Reading a minibinder interface, one mutant at a time

The target is an asparaginase/glutaminase C-terminal domain-containing protein from a Chloroflexota bacterium: MSNHDTLPRVDIVYAYGGSDRLLIDAVRENRSDGMVMSGFGSGTFPPIMLEAGSDSIKEGMAVVLASRSTAGRIVSTPKTSKLGFVVADNLHPQKARILLMLSLTLTSDVVVIQEFFDEF

The starting binder has 73 residues: MKKKKKKKLIKKILKAMLKFWKKNKDVKYFLIEFLAKYNEEFGKFYITDDPDFLEKMSDEELEEIAEEFLDEL

Folding the sequences together gives this model.
């Protein structure tokens, strides 16, 4: 399906106060290859966004959790890990998007994608 | 230890960057930042006061630097 001679499509969705799932659902309905969800500076996300991201994962999308904070980190939790999220520890959302695009040219395996994010 | 696995993973991503960087400006900037981190982390090649020195290089010079790093992985 995905052509490794072209870059996969990866979209970024930012969390904000009062965030809902509208934009995440639109990315999923557009059938993007991946998505970066940019959380609060603490590395947390509105629960409704995590639910929408989980739905996207169930439909085969690679979803990365990132933070814009230079001091922030995304903490992997049992919940996010079990749902199949990749965590981009220190990478800002725009860098996480590029790394995810590159990773998706190499694999669709979320375990391997997480390994790329652990090293960058 | 994980050093051999880390180098293998980095090598794969660097090769992917080299495939797309001339066609995609975002990948080019990602490559430049990666090489700058490599230069700083390993104390290699390019001791300079200019934080933008890699951005001033030609595409040919950047490709040569990237391939030297790839060969050392």
């Amino acid at each position: 399906m995905s052509n490794h001679d072209t870059l996969p499509r990866v979209d970024i969705v930012y969390a904000y106060g009062g965030s809902d799932r509208l934009l995440i659902d639109a990315v999923r309905e557009n059938r993007s290859d991946g998505m970066v969800m940019s959380g609060f500076g603490s590395g947390t996300f509105p629960p409704i966004m995590l639910e929408a991201g989980s739905d996207s994962i169930k439909e085969g999308m690679a979803v990365v959790l990132a933070s814009r904070s230079t001091a922030g980190r995304i903490v992997s939790t049992p919940k996010t890990s079990k749902l199949g999220f990749v965590v981009a520890d220190n990478l800002h959302p725009q860098k996480a998007r590029i790394l995810l695009m590159l990773s998706l040219t190499l694999t669709s395996d979320v375990v391997v994608i997480q390994e790329f994010f652990d090293e960058f | 230890m994980k050093k051999k696995k880390k180098k293998k993973l980095i090598k794969k991503i660097l090769k992917a960057m080299l495939k797309f960087w001339k066609k995609n400006k975002d990948v080019k900037y990602f490559l430049i930042e990666f090489l700058a981190k490599y230069n700083e982390e390993f104390g290699k090649f390019y001791i300079t006061d200019d934080p933008d020195f890699l951005e001033k290089m030609s595409d040919e010079e950047l490709e040569e630097i990237a391939e030297e790093f790839l060969d050392e992985l």

The binder's first two helices cover a hydrophobic patch of the target that includes Leu7, Ile98, Leu99, Leu102, Leu106, Phe116 and Phe120. Around it lie the charged Asp5, Lys95, Arg97, Glu115 and Glu119. All structures and binding effects here are computed, not measured, and may be mistaken. Each mutant is built on the baseline, the best design so far. Mutations are always in the binder, and the residues they touch belong to the target.

What verdict would you give K5R, F20K and F34M? Lys5 forms a salt bridge with Glu115, Phe20 rests against Asp5, Thr6, Leu7 and Thr105, and Phe34 meets Phe120.

Result: Unfavourable; predicted binding goes down. Arg5 and Met34 keep their partners, but Lys20 reaches only Leu7. A flexible, charged chain may replace a ring poorly here.

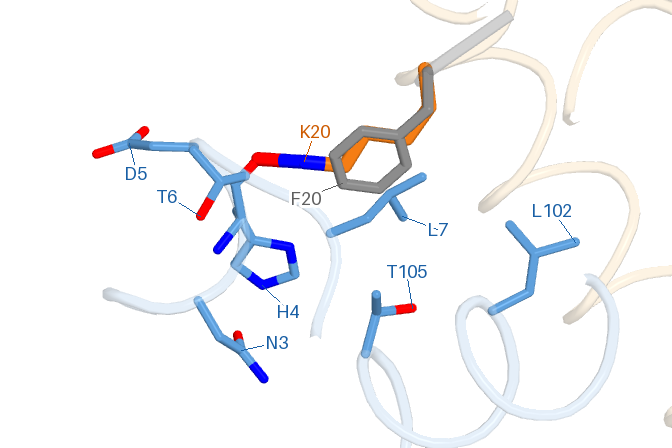
F20K near target Asp5, Leu7 and Thr105, with the old side chain gray, the new one orange and target residues blue. Each close-up shows one of several predicted models, with close polar atoms joined by dashes; the discussion ignores those that don't recur across predictions.

Would you expect A16Q with F20H to weaken predicted binding? Ala16 touches Leu102, and Phe20 lies between the target's N-terminal loop and Thr105.

Result: No, comparable binding is predicted, and the baseline stays. His20 also reaches only Leu7, while Gln16 hydrogen-bonds to Thr105 and touches Leu106, possibly compensating.

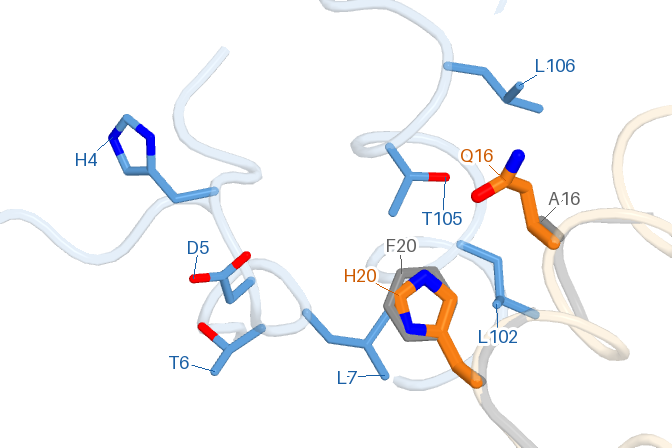
F20H and A16Q near target Leu7, Leu102, Thr105 and Leu106.

Is K5R, F20H and K37R a better or worse mutant to order? Lys5 pairs with Glu115, Phe20 covers the loop, and Lys37 has no lasting partner.

Result: Neither; predicted binding is about the same. Arg5 keeps its bridge, and Arg37 grazes Glu119 and Phe120. His20 is tolerated without Gln16, perhaps because it retains a flat ring.

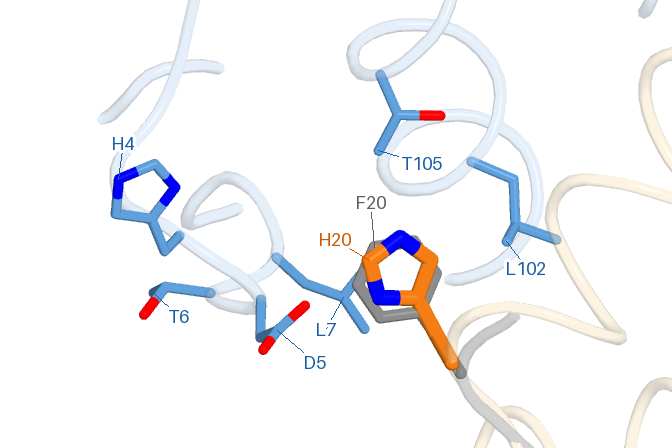
F20H near target Asp5, Thr6, Leu7 and Thr105.

How do you rate N24D, F30S and E33M? Asn24 touches Leu7, Phe30 sits among Lys95, Ile98, Leu99, Leu102 and Phe120, and Glu33 pairs with Lys95.

Result: Very harmful, by prediction. Asp24 still meets Leu7, but Ser30 only brushes Ile98 and Met33 loses the bridge. Removing a large ring from the hydrophobic centre probably costs most, though it is not tested alone.

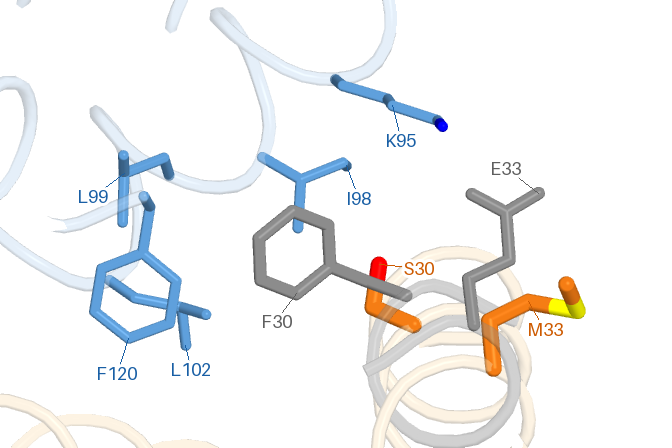
F30S and E33M near target Lys95, Ile98, Leu99, Leu102 and Phe120.

What is your verdict on K5N, K19N and V27F? The lysines pair with Glu115 and Asp5 respectively, and Val27 touches Leu102.

Result: Strongly unfavourable; predicted binding falls sharply. Both salt bridges vanish. Phe27 adds Leu7 and Ile98, but binder Ala16 leaves Leu102 and Phe20 leaves Thr6, suggesting the extra bulk displaces the first helix.

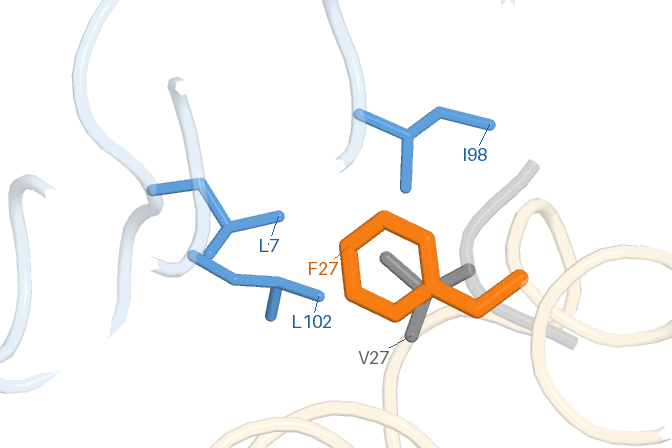
V27F near target Leu7, Ile98 and Leu102.

Would you expect K6R, K12M and K37R to lower predicted binding? Lys6 lies against Glu119, Lys12 against Phe116, and Lys37 is unengaged.

Result: No, better binding is predicted, and this becomes the baseline. Arg6 forms a salt bridge with Glu119, and Arg37 hydrogen-bonds to that residue's backbone. Met12 spans Leu106 and Phe116, greasy partners that plausibly prefer an uncharged chain. Any of the three could contribute.

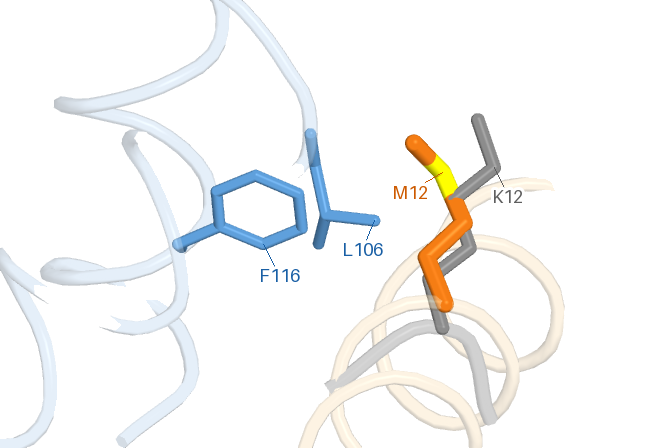
K12M near target Leu106 and Phe116.

Is the mutant with L9Y, I10S and E33Q predicted to bind better or worse? Leu9 touches Glu115 and Phe116, Ile10 touches Glu119, and Glu33 pairs with Lys95.

Result: Worse; predicted binding drops. Tyr9 hydrogen-bonds to Glu115 and Ser10 to Glu119, but the bridges from binder positions 6 and 33 disappear. Exposed hydrogen bonds compete with water and may not repay the loss of charge pairs and nonpolar side chains.

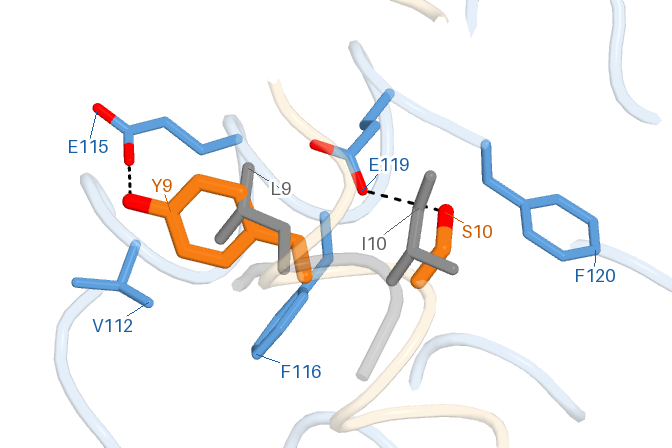
L9Y and I10S near target Glu115, Phe116 and Glu119.

How would you rate R6H, F20I and R37Q? Both arginines engage Glu119, and Phe20 covers the loop and Thr105.

Result: Very harmful in the model. His6 trades the salt bridge for a hydrogen bond, Gln37 disengages, and Ile20 keeps only Leu7. Binder Ala16 and Lys19 also lose contacts, so both ends of the interface seem to loosen.

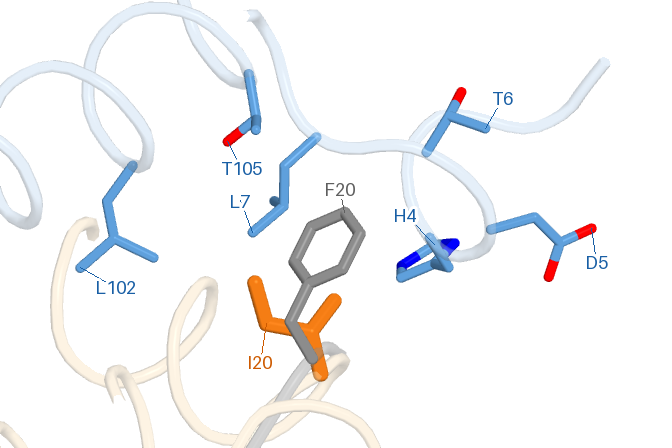
F20I near target Asp5, Thr6, Leu7 and Thr105.

What verdict suits R6K, K28R and A36I? Arg6 pairs with Glu119, while Lys28 and Ala36 have no steady partners.

Result: Neutral; predicted binding is flat, and the baseline stays. Arg28 and Ile36 remain off the interface. Lys6 touches Glu119 without bridging, so a positive charge nearby may suffice.

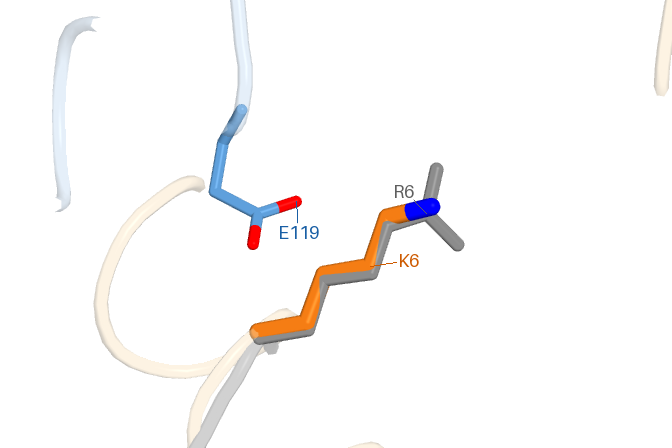
R6K near target Glu119.

Is F34M with R37K expected to bind less well? Phe34 touches Phe120, and Arg37 bonds to the Glu119 backbone.

Result: No, binding is predicted to improve, and both are kept. Met34 and Lys37 hold the same partners as before, so the contacts do not explain the gain.

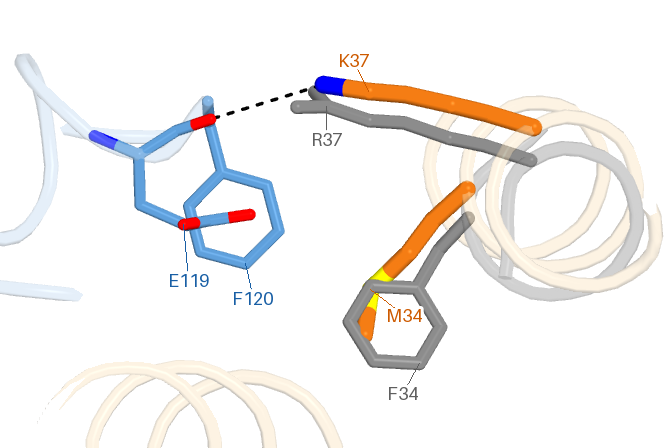
R37K and F34M near target Glu119 and Phe120.

Is the mutant with K5R, M17A and E61Q better or worse? Lys5 pairs with Glu115, Met17 touches Leu102, and Glu61, on the third helix, makes no steady contact.

Result: Better by prediction, giving a new baseline. Arg5 keeps the bridge, Ala17 just skims Leu102, and Gln61 stays clear. No new contact explains this, and K5R has also appeared in mutants that gained nothing.

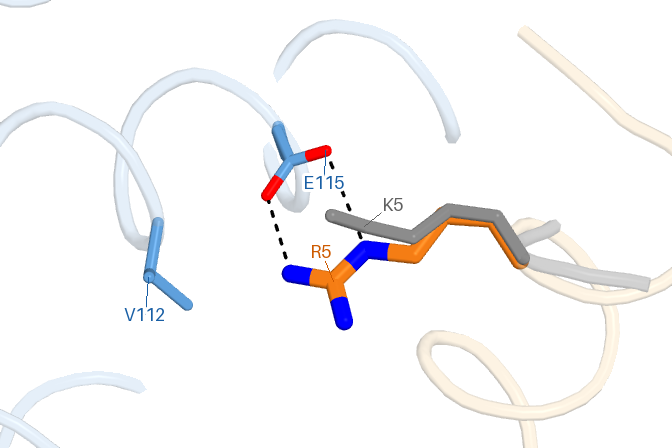
K5R near target Val112 and Glu115.

How do you rate A16Q, F20H and K37R on this baseline? Ala16 touches Leu102 and Leu106, Phe20 covers the loop, and Lys37 bonds to the Glu119 backbone.

Result: Very harmful, the model predicts. Gln16 bonds to Thr105, His20 keeps only Leu7, and Arg37 shifts to the Phe120 backbone. Binder Ile10 and Tyr38 lose Glu119. All three mutations appeared in neutral mutants earlier, so their effect seems to depend on combination and background.

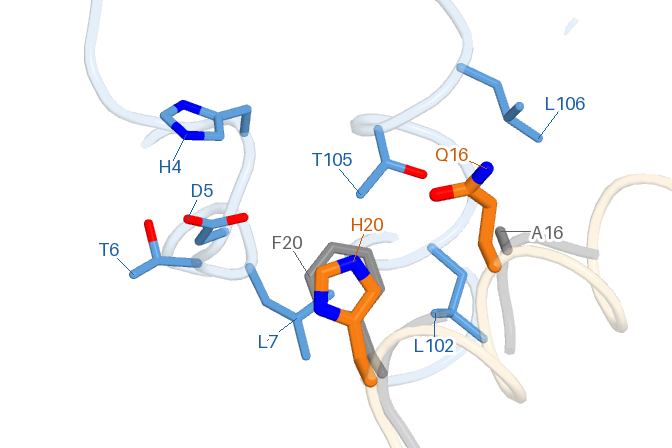
F20H and A16Q near target Leu7, Leu102, Thr105 and Leu106.

What is your verdict on R5L, L9V and K23M? Arg5 pairs with Glu115, Leu9 touches Glu115 and Phe116, and Lys23 grazes Asp5.

Result: Unfavourable; computed binding goes down. Leu5 touches both glutamates but cannot pair with them, Val9 meets Phe116 and Glu119, and Met23 disengages. Binder Arg6 loses its bridge and Ile10 its packing. This acidic edge probably prefers positive partners.

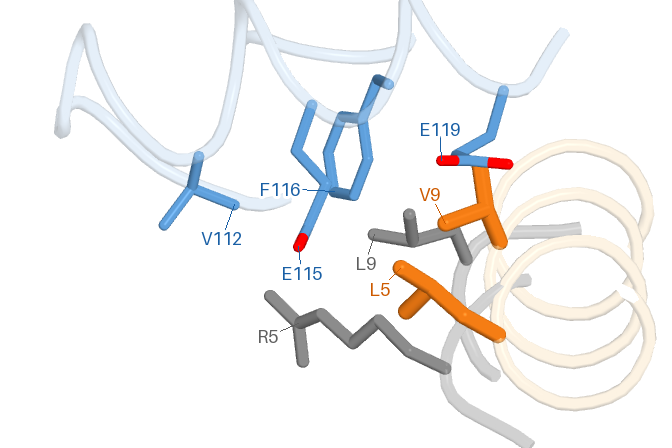
L9V and R5L near target Glu115, Phe116 and Glu119.

Would you expect R6M, L9R and M34Y to reduce predicted binding? Arg6 pairs with Glu119, Leu9 touches Glu115 and Phe116, and Met34 meets Phe120.

Result: Yes, binding is predicted to be much weaker. Arg9 takes Glu115 from binder Arg5, Met6 cannot bridge, and binder Lys37 loses its backbone bond. Tyr34 still meets Phe120. The new salt bridge apparently only replaces an old one, while putting charge beside Phe116.

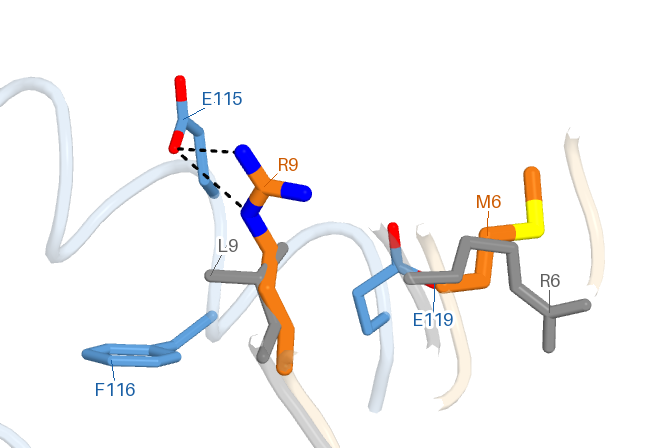
L9R and R6M near target Glu115, Phe116 and Glu119.

Is the mutant with R6V, F20D and D26E predicted to bind better or worse? Arg6 pairs with Glu119, Phe20 covers the loop, and Asp26 touches Ile98.

Result: Far worse; predicted binding drops steeply. Glu26 gains a bridge to Arg97, but Val6 loses its own and Asp20 keeps only Leu7. An acid probably sits badly between that leucine and target Asp5.

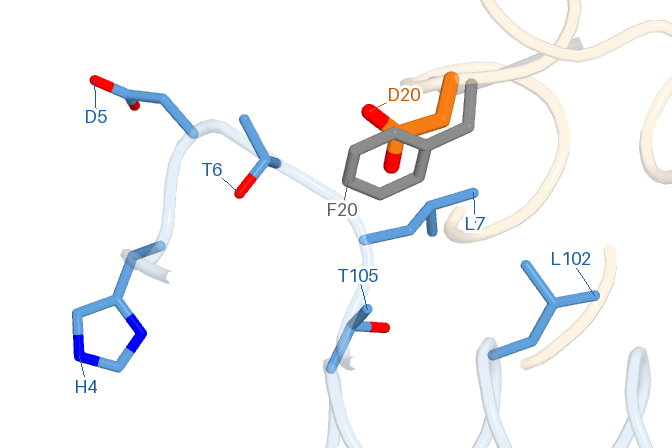
F20D near target Asp5, Thr6, Leu7 and Thr105.

How would you rate R6Y, I10M and M34L? Arg6 pairs with Glu119, Ile10 touches Glu119 and Phe120, and Met34 meets Phe120.

Result: Very harmful, as computed. Tyr6 and Leu34 keep their neighbours, but the bridge goes, Met10 disengages, and binder Lys37 and Tyr38 lose their contacts. The grip on the target's C-terminus appears to unravel.

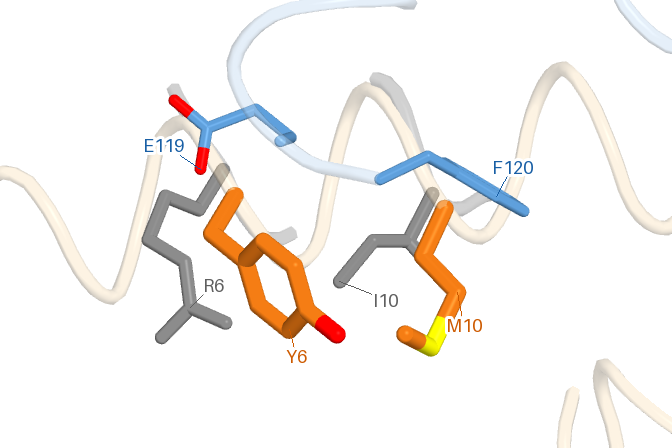
R6Y and I10M near target Glu119 and Phe120.

The best design carries K5R, K6R, K12M, M17A, F34M and E61Q, with position 37 back to lysine. It is predicted to bind far better than the start, with a confidently modelled interface: MKKKRRKKLIKMILKAALKFWKKNKDVKYFLIEMLAKYNEEFGKFYITDDPDFLEKMSDEQLEEIAEEFLDEL

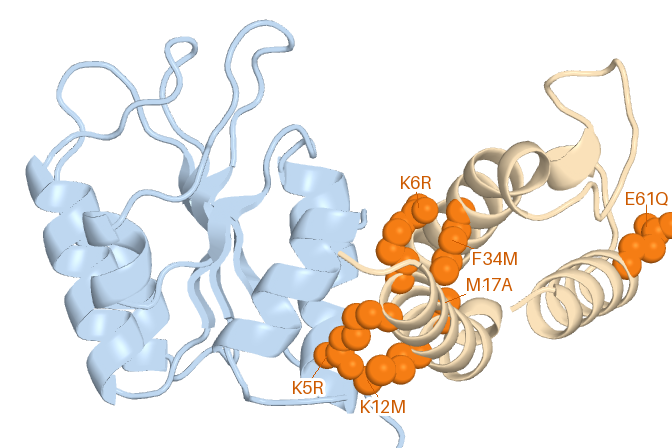
The final complex, with the target pale blue, the binder pale orange and side chains that differ from the start as orange spheres.

Because mutations came in groups, single-position preferences are inferences. The predictions favor a nonpolar centre, with binder Leu9, Met12, Ile13, Ala16, Val27 and Phe30 covering the target's leucines, Ile98 and Phe116. Binder Ile10, Met34 and Tyr38 surround Phe120. At position 20 they favor phenylalanine against the N-terminal loop, with histidine tolerated only sometimes.

Around the rim, they favor positive residues at binder positions 5 and 6 for Glu115 and Glu119, Lys37 for the Glu119 backbone, Lys19 by the loop, and Glu33 for Lys95. They argue against shrinking Phe30, enlarging Val27, placing charge at 9 or 20, and removing the positive charge at 5 or 6, even when another new contact appears in exchange.